Mutations in a minibinder against an Enterovibrio DUF3726 protein

The target was a DUF3726 domain-containing protein from Enterovibrio: MFVSHNELVTLCAKAFESLQKHCGESDAIANMVVELEMAGLGGVANFVAALQFLDEERKPVSPSIVIDLNHVEADLHGTSLLCHFPALLDVTIEQLISAKSARLTIHQCSNRHFAFGELVKLSGKGISVRMTWCNDKVPLGVEYIHNAGRRYPDIYFGDNQDIGVHDVEIELSLVPFIMDDASLSPDISAEMQAISFQRAWECGIEVDEAHWLTMKAFASRGLVENSEQSQRGAGE

The starting minibinder was: MSAEELKEKIIEVLEEAAEDAEDDDDDDIDLKNAVGKFKFAAGQFSDAESILYILKKYLPSILKKLGDEYQDELFEIIEESK

The two are predicted to dock like this:
Amino acid sequence: MFVSHNELVTLCAKAFESLQKHCGESDAIANMVVELEMAGLGGVANFVAALQFLDEERKPVSPSIVIDLNHVEADLHGTSLLCHFPALLDVTIEQLISAKSARLTIHQCSNRHFAFGELVKLSGKGISVRMTWCNDKVPLGVEYIHNAGRRYPDIYFGDNQDIGVHDVEIELSLVPFIMDDASLSPDISAEMQAISFQRAWECGIEVDEAHWLTMKAFASRGLVENSEQSQRGAGE
Amino acid sequence: MSAEELKEKIIEVLEEAAEDAEDDDDDDIDLKNAVGKFKFAAGQFSDAESILYILKKYLPSILKKLGDEYQDELFEIIEESK
């Protein structure tokens, strides 16, 4: 089915609000999902899985955060990056005040793809980004290079980076990242992401009907719970 | 043909070819790696142009080992997507 950008952002925000997690701004979370979807990187499918995971999660342990100079290291204890990434990124950006670079290491997290939605905005602020993670099957390594002034990153598949399969490494720099091997071409190019964005903007966003109905089911829960919280006895 | 149907047909041909490949030489390993990368990248996209663009990236590695029957089938699927 095809939906507008506004329809999707609104539904994602309401679906997340229904969980009452108190661990992030619903508008920021919806933006991360829709940024990833507009770039053609499976935002909605990943978000539906994240909603189901977060719904079953009883009481997540708060992130453990250590800051050493320009290195922020966080352990999410197996919970979703979606809830915590904007705050972790803000703390990491603060390290750039006194340095040309900063590093964010996140351990034991799920939904690493959503980092894209916040990272993609940094290029307009003069910040270049390198993000890497590993998988337990091909492609064993994923590398995201997004230098300042570019609209979208180039994404490269490679070998295992000896990073945990539930970990992610992010480098922020005021200086562009230079590829060691200029003959390498990206596996998912910035141009592919730009084409996906343009098509979705002109033609609407194609969303799987089952995913849409799942998000609507979550959003409807929030409406009932919100009504009970503010006006007991409104009934549904 | 829908983009989802195109993706499924391409993946089916490539997976069947990868399963028929022995793990005896580098070309068999290269084929299986290319199929894995294609599935991961193309799985993110829902439009035929993006799916075919991603396929083009991995075609050199795929074609090194892909037999004539699988090549004919793959190109027939591409033609039907137009």

All structures and binding effects here were computed rather than measured, and they may be mistaken.

The first mutant had asparagine in place of Phe40, in the binder's second helix. Its parent, the starting design, had no reliable placement on the target, so no contacts could be assigned to the phenylalanine. The mutation was predicted to weaken binding. The mutant could not be placed either, leaving the cause unclear.

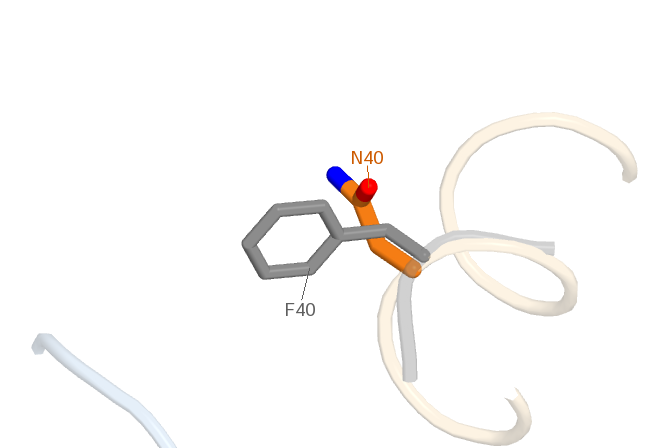
Asparagine (orange) in place of binder Phe40 (gray), with the parent overlaid on the mutant's pose and no target residue (otherwise blue) near enough to draw. Dashes in these pictures mark polar contacts in a single prediction; a bond that most other predictions lack is treated as absent in the text.

The next mutant combined lysine in place of Ala3, methionine in place of Phe40, aspartate in place of Glu49 and serine in place of Tyr53, across three binder helices with no known contacts. Predicted binding weakened, and no dependable structure emerged to explain why.

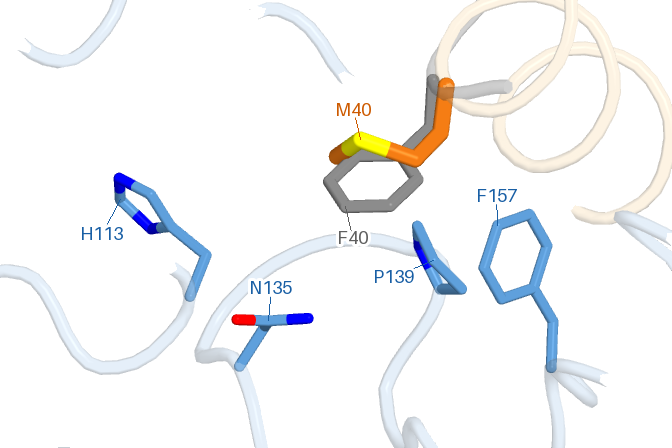
Methionine in place of binder Phe40, with target His113, Asn135, Pro139 and Phe157.

Valine in place of Asn33 and histidine in place of Lys37, in the binder's second helix, came with methionine in place of Glu49 and aspartate in place of Ser50, in the third. None of the old residues had an assignable partner. Binding was predicted to stay about the same, with placement still uncertain, and the parent was kept.

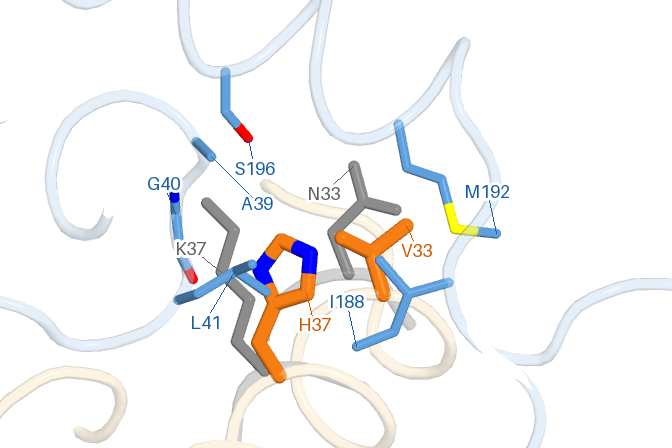
Histidine in place of binder Lys37 and valine in place of Asn33, with the parent overlaid, near target Leu41, Ile188 and Met192.

Another mutant carried tryptophan in place of both Ala41 and Ile54, and glutamine in place of both Asp47 and Glu49, all binder residues without established contacts. The set was predicted to weaken binding. It added two bulky rings and removed two negative charges, but without a trustworthy complex neither change could be blamed.

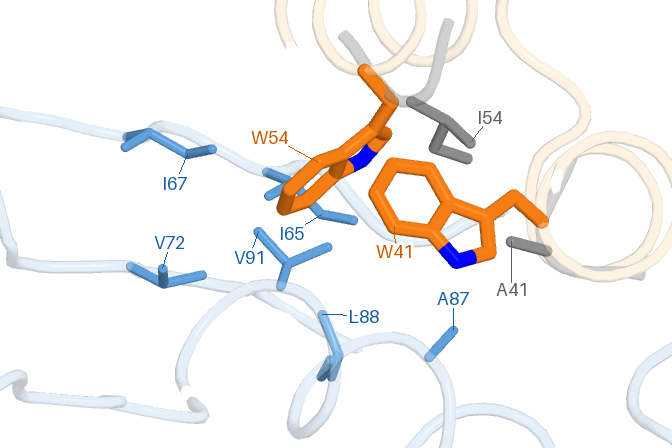
Tryptophan in place of binder Ala41 and Ile54, with the parent overlaid, near target Ile65, Ile67, Leu88 and Val91.

The same unplaced parent then received serine in place of Lys37, asparagine in place of Asp47, glycine in place of Glu49 and arginine in place of Lys57. Weaker binding was predicted. Glycine may have loosened the third helix, though there were no reliable contacts to interpret.

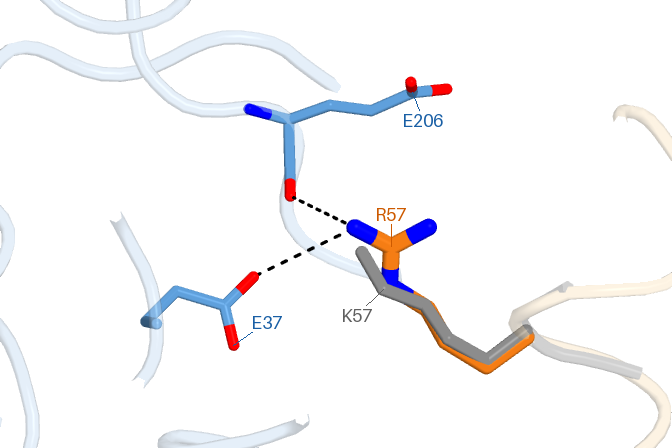
Arginine in place of binder Lys57, with the parent overlaid, near target Glu37 and Glu206.

Glycine in place of Asp47 was tried alone, at a binder loop position with no defined partner. Predicted binding was essentially unchanged. Removing the charge did not settle the binder on the target, and the starting design remained the parent.

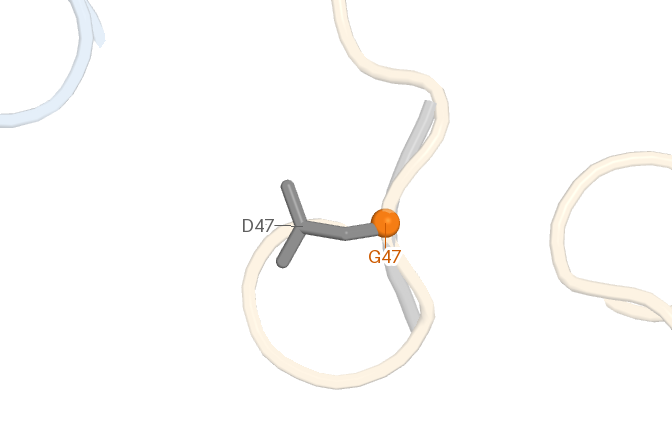
Glycine in place of binder Asp47, with the parent overlaid and no target residue near enough to draw.

Asparagine in place of Phe40 returned alongside serine in place of Gln44, tyrosine in place of Phe45 and tryptophan in place of Tyr53. What these binder residues had touched was unknown. The combination was predicted to weaken binding, as the asparagine alone had been, and again gave no credible interface.

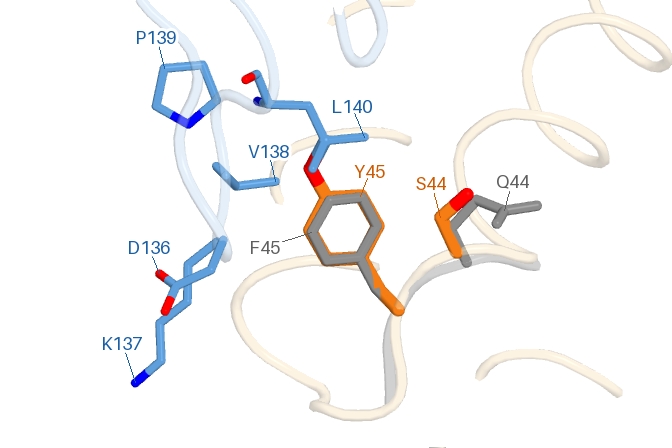
Tyrosine in place of binder Phe45 and serine in place of Gln44, with the parent overlaid, beside target Asp136 through Leu140.

Tyrosine in place of Phe40 was paired with aspartate in place of Lys56, in the binder's third helix; neither old residue had known contacts. The pair was predicted to strengthen binding, and this mutant became the parent. A well-defined complex now appeared, in which binder Tyr40 hydrogen-bonded to target His113 and lay against target Pro139, Val142 and Phe157. Binder Asp56 made no lasting contact. Tyrosine, offering a ring to a nonpolar patch and a hydroxyl to its polar neighbor, was the likelier contributor, although the mutations were never separated.

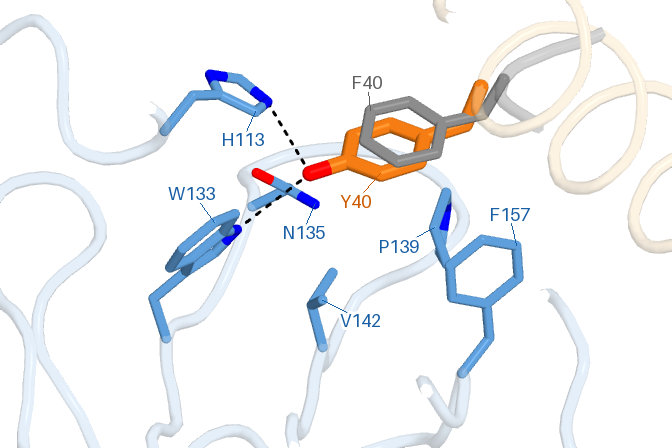
Tyrosine in place of binder Phe40, with target His113, Trp133, Asn135, Pro139, Val142 and Phe157.

Tryptophan in place of Asn33 altered a second-helix residue that rested against target Val138. It was predicted to weaken binding greatly, and the binder lost its defined position. The large indole may have been hard to accommodate beside that target loop.

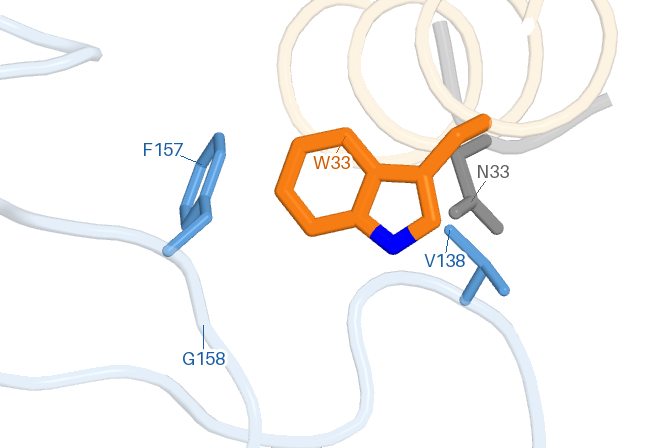
Tryptophan in place of binder Asn33, with target Val138, Phe157 and Gly158.

Valine in place of Ile54 shortened a third-helix side chain that touched target Met192. Predicted binding weakened, and the placement became uncertain. With one carbon fewer, valine perhaps fell short of a useful hydrophobic contact.

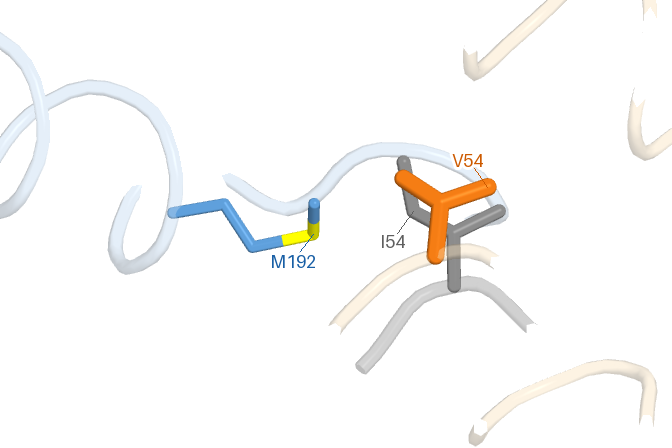
Valine in place of binder Ile54, with target Met192.

Phenylalanine in place of Tyr58, further along that helix, changed a residue that hydrogen-bonded to target Asp187. Much weaker binding was predicted, with no dependable complex. Since the two side chains differ only by a hydroxyl, its bond to the aspartate probably helped anchor the binder.

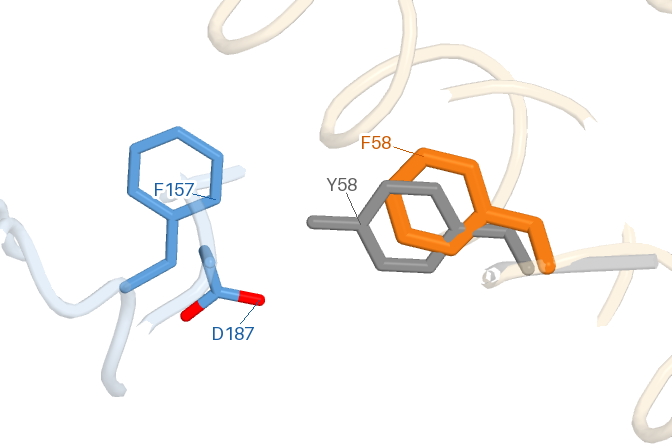
Phenylalanine in place of binder Tyr58, overlaid on the parent's pose, with target Phe157 and Asp187.

Leucine in place of Phe45 altered a binder loop residue that lay against target Gly40, Leu41, Ile188 and Met192. The mutation was predicted to strengthen binding and was carried forward. Leucine kept only the Met192 contact, but its neighbors gained: binder Ser46 hydrogen-bonded to target Glu37, binder Gln44 took over from Tyr40 in bonding to target His113, and Tyr40 reached target Asn135. The smaller side chain may have let this stretch settle into better polar contacts.

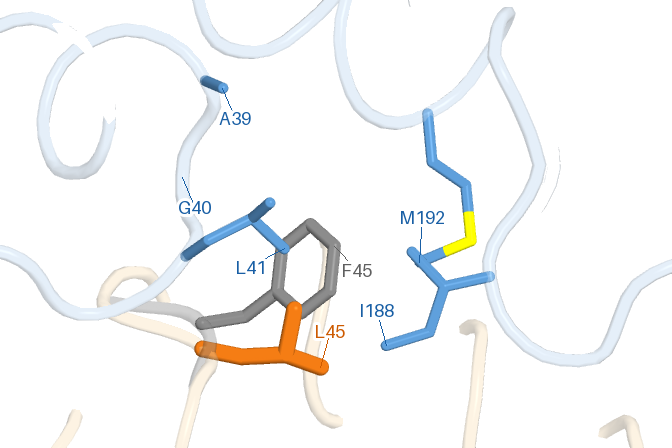
Leucine in place of binder Phe45, with target Ala39, Gly40, Leu41, Ile188 and Met192.

The new parent received aspartate in place of Glu4, leucine in place of Asn33, and valine in place of both Tyr40 and Asp47. Glu4 had touched target Asp208, Asn33 had grazed target Val138, and Asp47 had formed a salt bridge with target Arg199. Tyr40 had hydrogen-bonded to target Trp133 while nestling among target His113, Asn135, Pro139, Val142 and Phe157. Predicted binding fell sharply, and no reliable placement survived. Valine's inability to fill the tyrosine's site was a plausible cause, though the other mutations could have contributed.

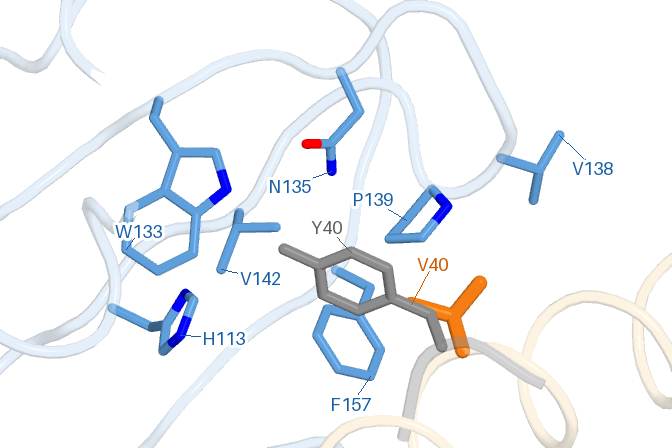
Valine in place of binder Tyr40, with target His113, Trp133, Pro139, Val142 and Phe157.

Methionine in place of Gly36, glutamine in place of Tyr40, leucine in place of Gln44 and aspartate in place of Glu49 came next. Beside Tyr40's site, binder Gly36 had brushed target Val138 and Pro139. Binder Gln44 had hydrogen-bonded to target His113 and, backbone to backbone, to target Gly42, while binder Glu49 had paired with target Arg199. These mutations were predicted to weaken binding severely, leaving the interface undefined. Crowding, loss of the ring and disrupted polar contacts were all possible explanations.

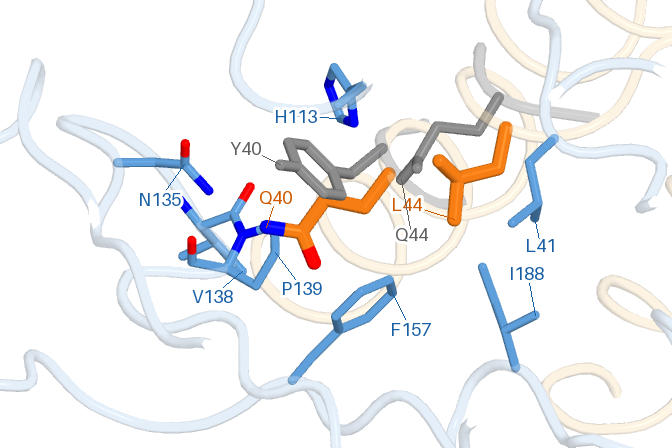
Glutamine in place of binder Tyr40 and leucine in place of Gln44, overlaid on the parent's pose, with target His113, Pro139 and Phe157.

Glutamine in place of Tyr40 was also combined with valine in place of Lys37, tyrosine in place of Gln44 and glutamate in place of Ser46. In addition to the Tyr40 and Gln44 contacts, binder Lys37 had leaned on target Phe157, and binder Ser46 had bonded to target Glu37. The prediction was for far weaker binding, without a settled complex. The new glutamate might have repelled Glu37, and the tyrosine's site had again lost its ring, but neither effect was isolated.

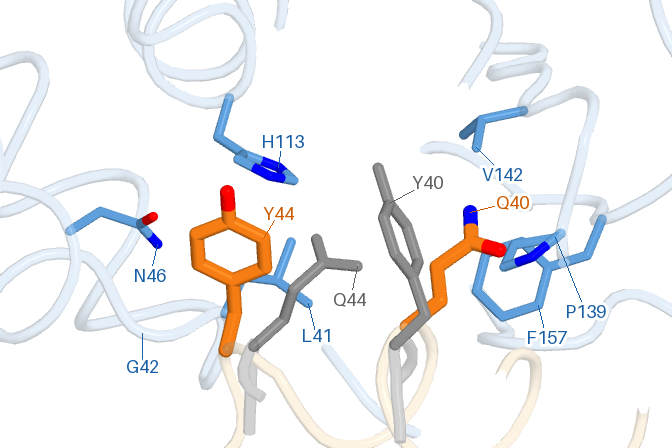
Glutamine in place of binder Tyr40 and tyrosine in place of Gln44, overlaid on the parent's pose, with target Gly42, His113 and Phe157.

Methionine in place of Ser50 lengthened a third-helix residue that only skimmed target Met192, Ser196 and Arg199. It was predicted to strengthen binding greatly, making this mutant the parent. The methionine rested against target Ser196, binder Lys37 gained a salt bridge with target Asp187, and binder Gln44 traded its hydrogen bonds for contact with target Ala45. Binder Leu45 left target Met192, and binder Glu4 lay near the like-charged target Asp208. A flexible, nonpolar chain may have filled a gap against the target helix, though these mixed changes did not fully explain so large a gain.

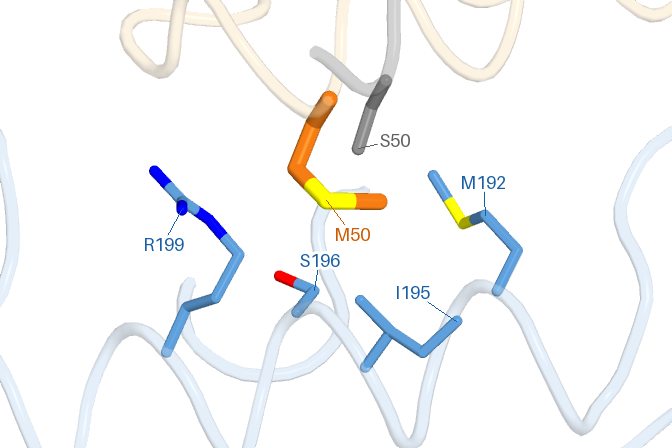
Methionine in place of binder Ser50, with target Met192, Ile195, Ser196 and Arg199.

Tyrosine in place of Met50 then changed the binder residue lying against target Ser196. Binding was predicted to weaken greatly. The ring touched target Ile188 and Met192 instead, and binder Lys37 lost its salt bridge, although binder Gln44 and Ser46 regained contacts with target Gly42, His113 and Glu37. If serine was too short here, a rigid ring was perhaps too broad to fit without shifting the binder.

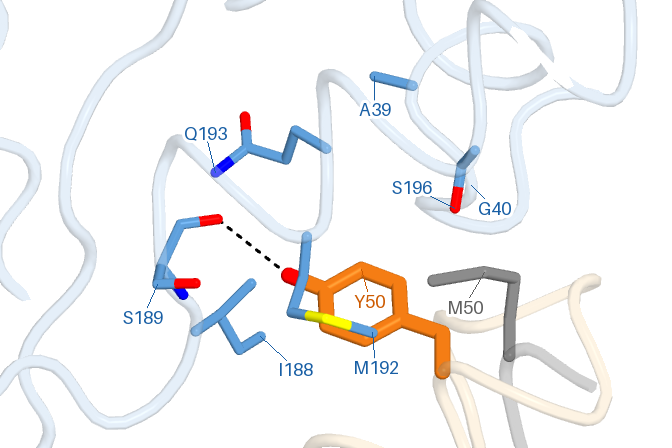
Tyrosine in place of binder Met50, with target Gly40, Ile188, Met192 and Ser196.

With Met50 retained, the parent received glycine in place of Ala41, asparagine in place of both Ser46 and Asp47, and lysine in place of Tyr53. Ala41 had touched target Phe157 and Ile188, Ser46 target Val207, and Tyr53 target Met192 and Ile195. Asp47 had paired with target Arg199 but sat near the negative target Glu206. Stronger binding was predicted, and all four mutations were kept. Binder Asn46 hydrogen-bonded to the side chain and backbone of target Glu37 and, through its own backbone, to target Gly40. Binder Gln44 recovered its bonds to target Gly42 and His113, and binder Lys53 touched target Met192, while the new Gly41 and Asn47 made only glancing contacts. The richer hydrogen bonding and reduced repulsion may have outweighed the lost salt bridges of binder Lys37 and Asp47, but no single mutation could be credited.

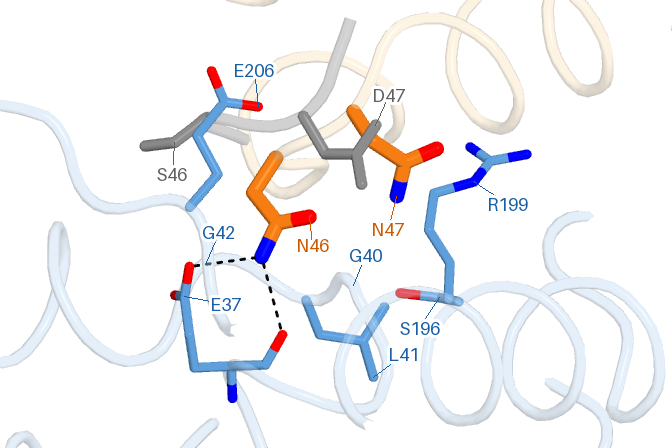
Asparagine in place of binder Ser46 and Asp47, with target Glu37, Gly40, Arg199 and Glu206.

This mutant was the best overall, with a well-defined modelled interface and far stronger predicted binding than the start: MSAEELKEKIIEVLEEAAEDAEDDDDDDIDLKNAVGKFKYGAGQLNNAEMILKILDKYLPSILKKLGDEYQDELFEIIEESK

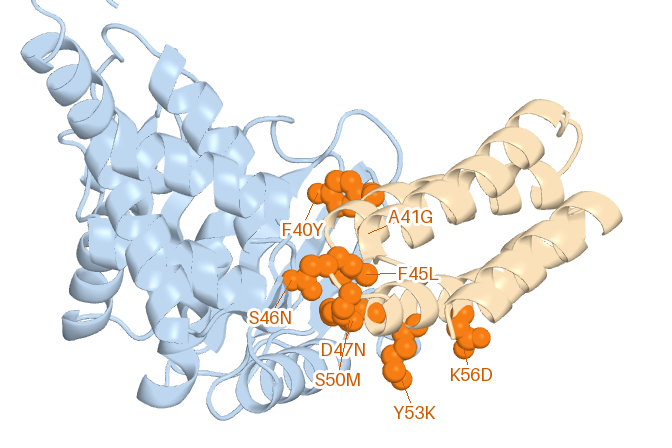
The final complex, with the target pale blue, the binder pale orange and side chains that differ from the start as orange spheres.

The predictions favored a binder anchored by two tyrosines. Tyr40 set its ring against target Asn135, Pro139, Val142 and Phe157 and bonded to target Trp133, while Tyr58 supplied a hydroxyl to target Asp187. Between them, the favored design had amides at binder positions 44 and 46, bonding to target His113, Glu37 and the nearby loop backbone, with leucine at 45, flexible methionine at 50 and isoleucine at 54. At the edges, binder Glu49 paired with target Arg199, binder Lys37 and Lys53 lay against target Phe157 and Met192 respectively, and binder Lys57 bonded to target Ser185. The predictions disfavored tryptophan at binder position 33, tyrosine at 50, valine at 54, phenylalanine at 58 and every combination that removed the aromatic ring at 40.